Engineer: The target is ribosomal protein eL22-like, from jawed vertebrates: MAPKKDKKPKKSTWKFNLDLTHAVEDGIFDSGNFEQFLREKVKVNGKTGNLGNVVHIERFKNKIIVVSEKQFSKRYLKYLTKKYLKKNNLRDWLRVVASDKETYELRYFQISQDEDESESED

The starting design is a 92-residue minibinder: GLSELEREVKRLIEIYDKLPGKRKEVGREFLRVSKGFLKKYPNRRMRKLRRMFIKAFEEGDEKQALIIMRLFLILLKKFKRLVKKRERERNQ

This is the structural model for those sequences.
Amino acid sequence: MAPKKDKKPKKSTWKFNLDLTHAVEDGIFDSGNFEQFLREKVKVNGKTGNLGNVVHIERFKNKIIVVSEKQFSKRYLKYLTKKYLKKNNLRDWLRVVASDKETYELRYFQISQDEDESESED
Amino acid sequence: GLSELEREVKRLIEIYDKLPGKRKEVGREFLRVSKGFLKKYPNRRMRKLRRMFIKAFEEGDEKQALIIMRLFLILLKKFKRLVKKRERERNQ
């Protein structure tokens, strides 16, 4: 019996989006500065600042598009985004939320007294 | 009420952004208005945001102060919508 005789095509391109629209339009988020941060911080083969032809980062309107020819996780993009928010004193006000399989967006925290505790450093 | 507060904070932000010579006066007014809000509506995040404003304002970090006021307005708008929603639910 041949339990598996075909190979699935290997995924060779990873594409993820960051929707920054609300924060940019509200005047509290600089998408150009964030794009540059990503270019400087994304590691390729363990080294930052060396995107080459492996990782492409584009900004279109108020969205960042990341396309990678090497394995690149959605979670890694979330990590870098949270790091940027912390650096810019925005982490307590903005959440990085998955809006679909390939997209994160920035959403504001609710300010209700009924709201559950969020991830914040005391 | 909350709609009047929203209009006042929006006005303060506009003046702060456009008229550098009035920034000390507007910043002091923002401190008064935000303190009044927090007395009536205690909230951990908004209190922290006000503390961040105080620091930025005292240090003369005008860009940070403006961003914080914008954040305050954004969260105030969300709070106002939440209060209205809860009032509608109670009236059902």

How does it sit?

Analyst: Its helices 3 and 4 cover a largely nonpolar patch. Binder Leu49, Met52, Leu71 and Leu75 gather around target Trp93, with other contacts reaching target Ile28, Tyr108 and Ile111. Binder Lys48 forms a salt bridge with target Asp92. All structures and binding outcomes here are computed predictions, not measurements.

Engineer: The first trial is N43L+L75K. Both original residues touch target Ile111, and Leu75 also meets target Trp93. What happens?

Analyst: Predicted binding is about the same, so the start remains the incumbent, our best so far. Leu43 has no steady contact, while Lys75 keeps target Ile111. Lysine's long carbon chain may partly stand in for leucine.

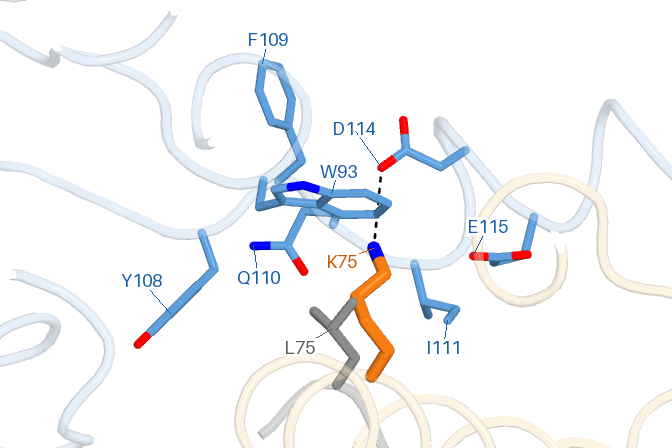
L75K near target Trp93 and Ile111, with the old side chain gray, the new one orange and target residues blue. Throughout, dashed lines are the polar contacts of just the one model drawn; some don't hold up in repeat predictions, and the text doesn't count them.

Engineer: What about M52G, which removes a side chain resting on target Trp93?

Analyst: It is level by the score and is not kept. Gly52 loses the contact, while binder Arg45 gains a hydrogen bond to the target's Asp92 backbone. The methionine seems dispensable here.

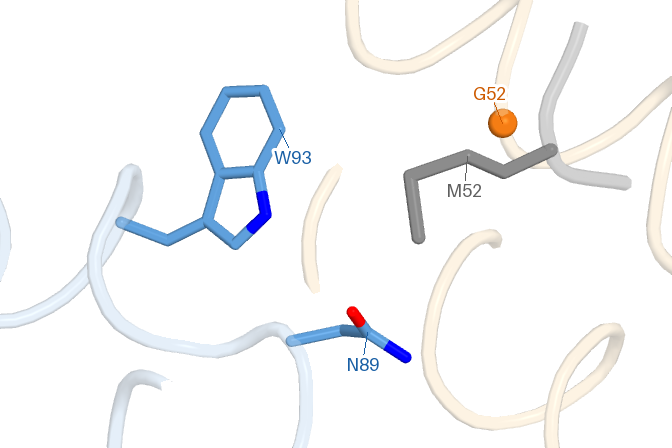
M52G beside target Asn89 and Trp93.

Engineer: In R70S+R86Y, Arg70 hydrogen-bonds to the backbone of target Gly27 and lies against target Ile28. Arg86 only grazes target Ser112 and Asp114.

Analyst: The pair is expected to hurt badly. Ser70 just brushes target Asp26 and Ile28, and Tyr86 finds no lasting partner. Serine is probably too short to replace arginine's backbone bond, though neither substitution is tested alone.

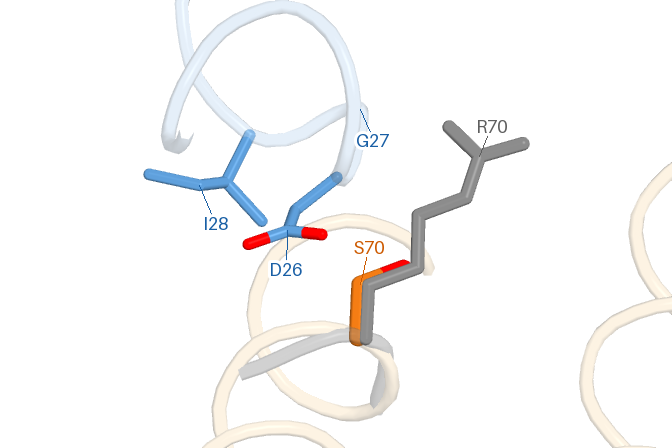
R70S with target Asp26, Gly27 and Ile28.

Engineer: And R45K? That helix 3 arginine leans on target Trp93 and Phe109.

Analyst: It is predicted to bind better and becomes the incumbent. Lys45 keeps only target Trp93, binder Leu82 gains target Gln113, and binder Leu75 loses target Ile111. A slimmer positive side chain may fit more easily near target Asp92, but the contacts offer no clear explanation.

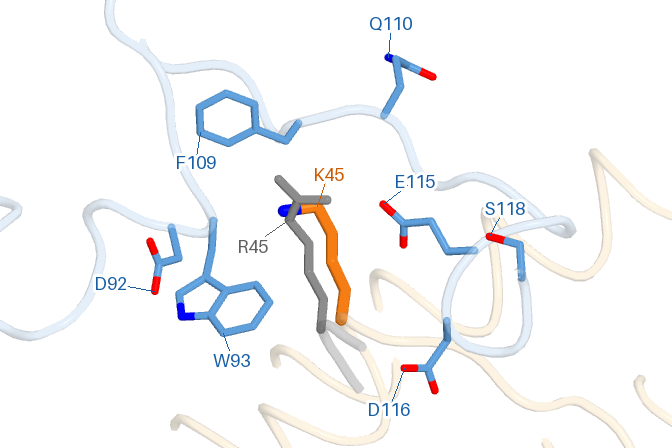
R45K near target Asp92, Trp93 and Phe109.

Engineer: L49M+L75I changes two leucines, on helices 3 and 4, that both touch target Trp93.

Analyst: This is superior by the score, and both substitutions carry forward. The binder shifts, with Met49 still on target Trp93 and Ile75 now against target Phe109 and Ile111. Binder Leu71 also gains target Tyr108. Flexible methionine and branched isoleucine may fit this surface well together.

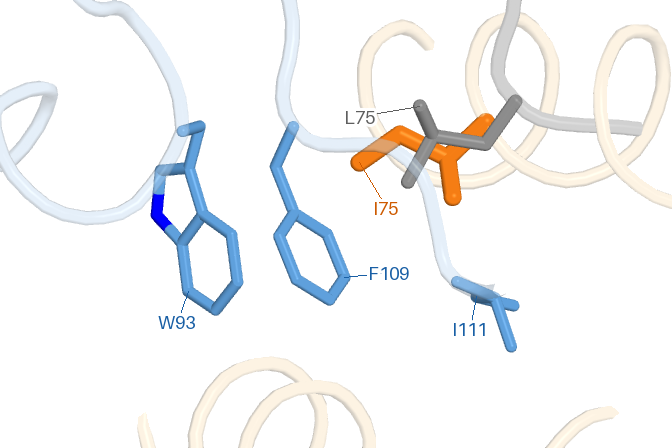
L75I among target Trp93, Phe109 and Ile111.

Engineer: What does M49L alone do, putting leucine back where methionine meets target Trp93?

Analyst: Predicted binding is far worse. Leu49 still touches that tryptophan, but the pose moves, separating binder Lys45, Met46 and Leu71 from target Phe109, Ile111 and Tyr108, respectively. With Ile75 present, methionine's reach apparently supports the wider packing.

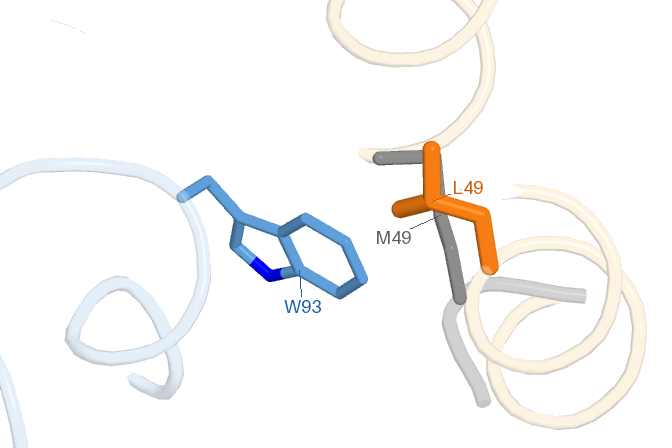
M49L against target Trp93.

Engineer: Take M49L+Q64M+R81K. Met49 rests on target Trp93, Gln64 skims target Asn88 and Asn89, and Arg81 has no steady contact.

Analyst: By the score, it is far inferior. Met64 hardly reaches the target, Lys81 stays free, and the same contacts disappear as with M49L alone. That substitution is therefore the likely cause.

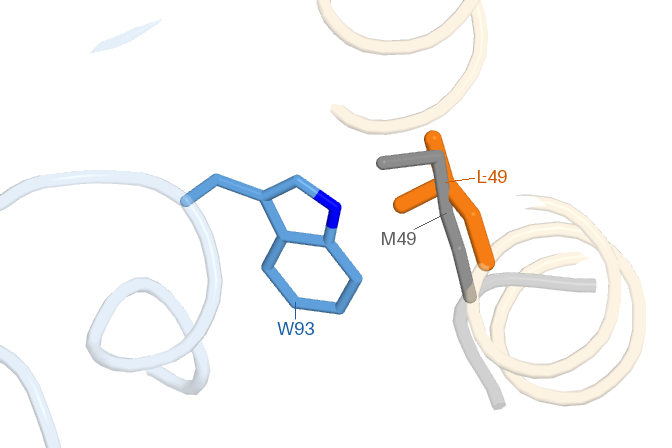
M49L beside target Trp93.

Engineer: How about N43H+M49L+L82V? Loop residue Asn43 now only brushes target Phe109 and Ile111, Met49 meets target Trp93, and Leu82 has no stable partner.

Analyst: It is expected to hurt. His43 makes only glancing contacts, Val82 reaches target Ile111, and binder Lys63 pairs with target Asp30. However, the shifted pose costs binder Lys45 a hydrogen bond to the target's Asp92 backbone, and binder Met46 leaves target Ile111. Pairing Leu49 with Ile75 may again be the trouble.

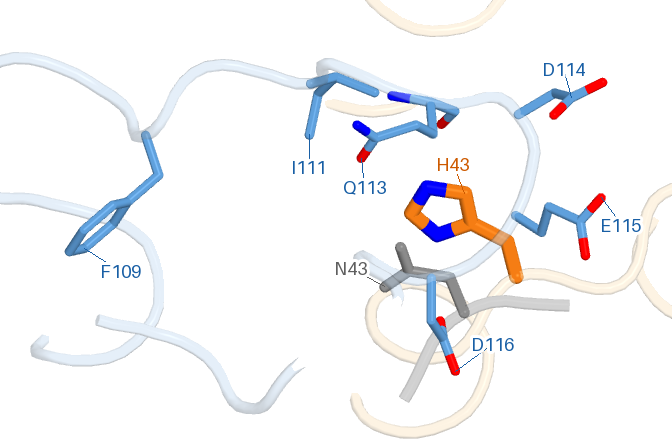
N43H near target Phe109, Ile111, Gln113 and Asp114.

Engineer: L71Y+L82F enlarges two helix 4 residues. Leu71 sits among target Ile28, Trp93 and Tyr108, while Leu82 makes no steady contact.

Analyst: That variant is predicted to bind far worse. It cannot be placed reliably on the target, so its contacts are unknown. Tyrosine might crowd the nonpolar space that leucine fills, but Phe82 could contribute too.

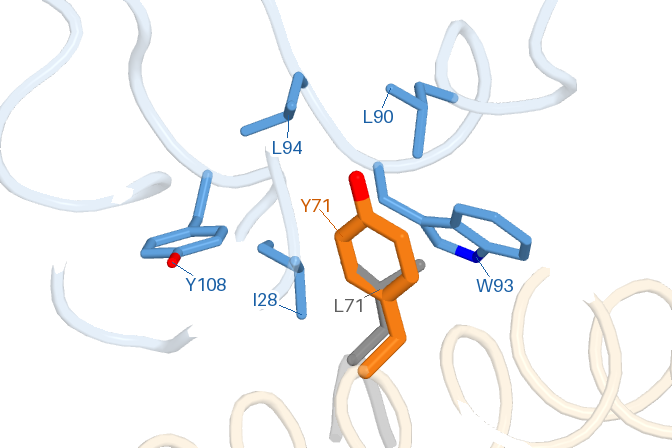
L71Y amid target Ile28, Trp93 and Tyr108.

Engineer: In Q64L+R90E, Gln64 lightly touches target Asn88 and Asn89, and Arg90 grazes target Glu119.

Analyst: No real change in binding is expected, and the incumbent stays. Leu64 settles against target Asn89, while Glu90 has no lasting contact. Both positions appear peripheral.

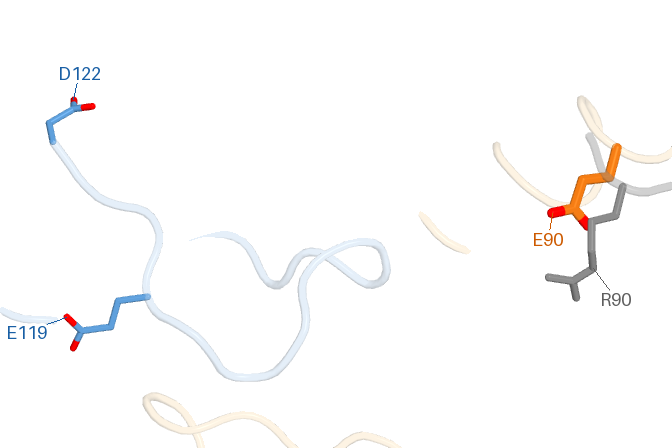
R90E with target Glu119 and Asp122.

Engineer: What of K45Y+R70W+V83A? Lys45 and Arg70 hydrogen-bond to the target backbone at Asp92 and Gly27, respectively, and Val83 has no steady partner.

Analyst: Together they are expected to hurt greatly. No trustworthy pose emerges. Bulky rings probably cannot reproduce the bonds made by those flexible, charged side chains, though the blame cannot be divided.

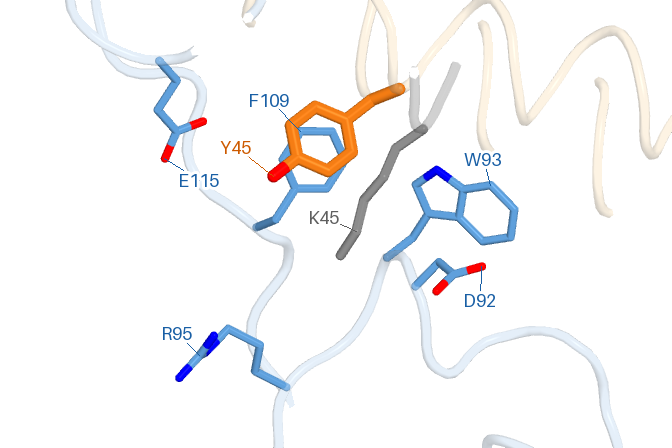
K45Y near target Asp92, Trp93 and Phe109.

Engineer: Q64S+K78L changes the glutamine skimming target Asn88 and Asn89, and a helix 4 lysine lying on target Tyr108.

Analyst: The result is inferior by the score. Ser64 has no stable contact. Leu78 keeps target Tyr108, but binder Leu71 loses it, and binder Ile75 loses target Phe109. Disturbed packing nearby may outweigh any benefit from a more hydrophobic side chain.

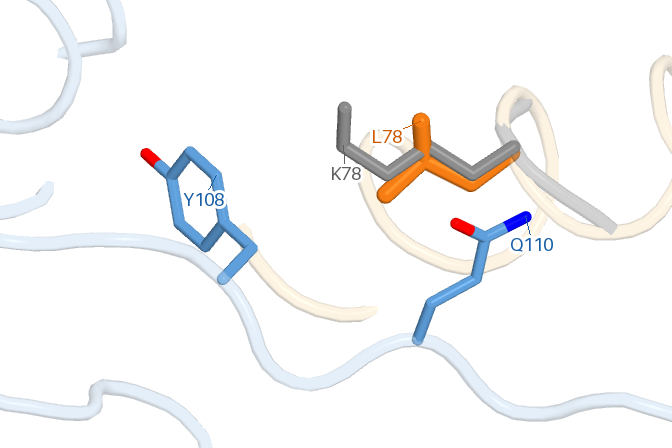
K78L beside target Tyr108 and Gln110.

Engineer: K45E+R90E reverses two charges. Lys45 bonds to target Asp92 and touches target Trp93 and Phe109, whereas Arg90 just reaches target Glu119.

Analyst: Much worse binding is predicted. The pose shifts, Glu45 trades those partners for target Ser112, and Glu90 is unengaged. Since R90E is tolerated alongside Q64L, the likelier culprit is Glu45, whose side chain cannot donate the backbone bond and may be repelled by target Asp92.

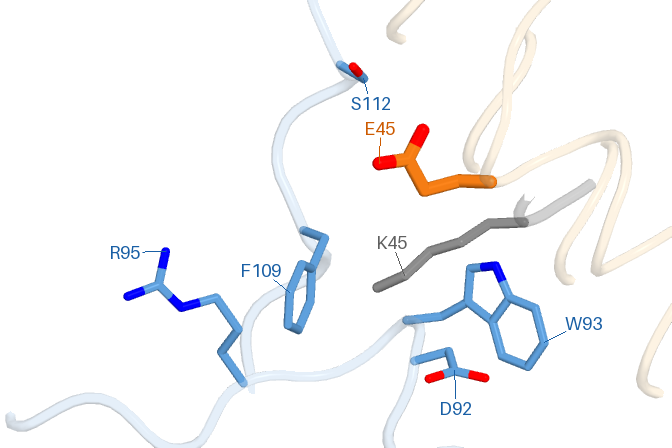
K45E with target Asp92, Trp93, Phe109 and Ser112.

Engineer: Consider M49L+I75F+L82V. Met49 touches target Trp93, Ile75 meets target Phe109 and Ile111, and Leu82 lacks a steady contact.

Analyst: This combination is expected to help, and it becomes the incumbent. In a shifted pose, Phe75 spans target Trp93, Tyr108, Phe109 and Ile111. Leu49 keeps target Trp93, Val82 meets target Gln113, and binder Lys63 forms a salt bridge with target Asp30. The phenyl ring plausibly fills this aromatic patch well enough that leucine suffices at binder position 49, although no trial isolates I75F.

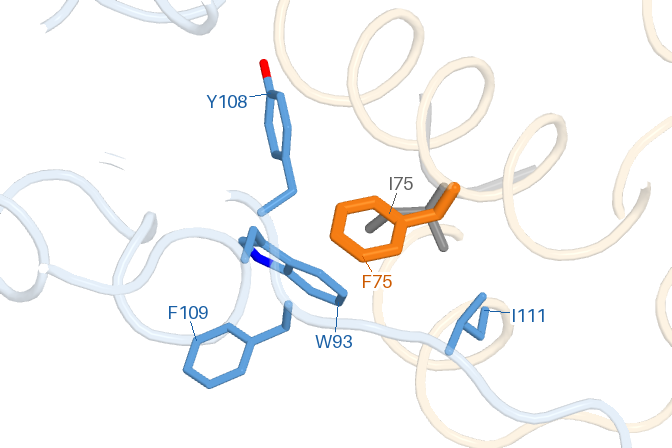
I75F among target Trp93, Tyr108, Phe109 and Ile111.

Engineer: And K45Y+K48V+I67F? Both lysines touch target Trp93 and hold target Asp92, Lys45 by its backbone and Lys48 by a salt bridge. Ile67 rests on target Ile28.

Analyst: The score puts it far below the incumbent. Tyr45 and Val48 still meet target Trp93, and Phe67 adds target Leu90, but the links to target Asp92 vanish, as does the salt bridge to target Asp30. Extra nonpolar contact seemingly cannot repay those polar losses.

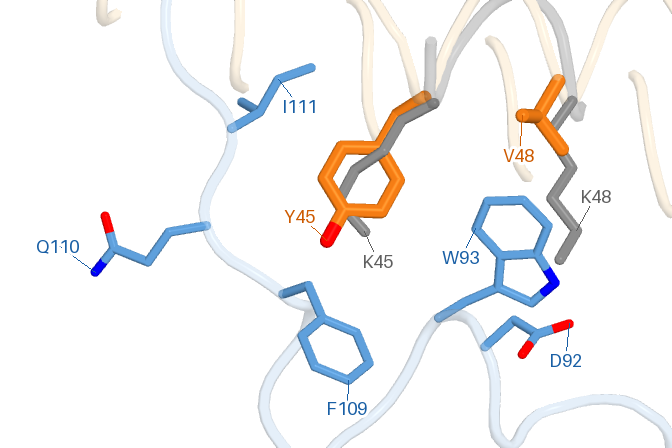
K45Y and K48V near target Asp92, Trp93 and Ile111.

Engineer: In Y41W+R86K, loop residue Tyr41 has no steady contact. Arg86 now hydrogen-bonds to target Gln113 and forms a salt bridge with target Asp114.

Analyst: It is predicted to bind about equally well, so the incumbent stands. Trp41 stays unengaged, and Lys86 merely grazes target Gln113. Arginine's bonds here probably add little, perhaps because water competes for them.

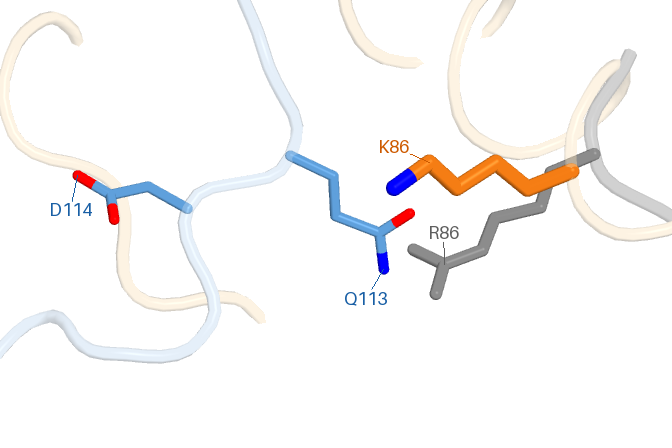
R86K beside target Gln113 and Asp114.

Engineer: Which design is best overall?

Analyst: The one carrying R45K+L75F+L82V relative to the start. It is predicted to bind far better than the starting design, with a confidently modelled interface: GLSELEREVKRLIEIYDKLPGKRKEVGREFLRVSKGFLKKYPNRKMRKLRRMFIKAFEEGDEKQALIIMRLFLIFLKKFKRVVKKRERERNQ

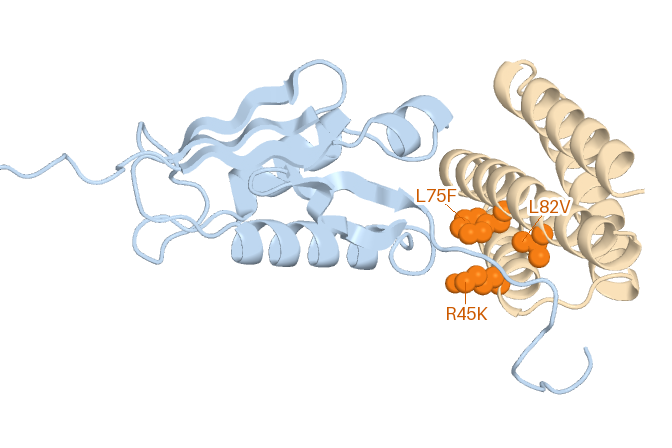
The final complex, with the target pale blue, the binder pale orange and side chains that differ from the start as orange spheres.

Engineer: So what does this target want from a binder?

Analyst: The predictions favor a hydrophobic center over target Trp93, Tyr108, Phe109 and Ile111, best supplied here by binder Phe75 with Leu49 and Leu71. Those side chains should be chosen together, since with Ile75 the preference at position 49 is for methionine.

Around that center, they favor long, positive binder side chains: Lys45 and Lys48 at target Asp92, and Arg70 at the target's Gly27 backbone. Of these preferences, only lysine over arginine at 45 is tested alone. Binder positions 41, 52, 86 and 90 look more forgiving.

They disfavor Leu49 paired with Ile75 and, on the evidence of combined substitutions, glutamate or tyrosine at 45, valine at 48, serine or tryptophan at 70, tyrosine at 71 and leucine at 78.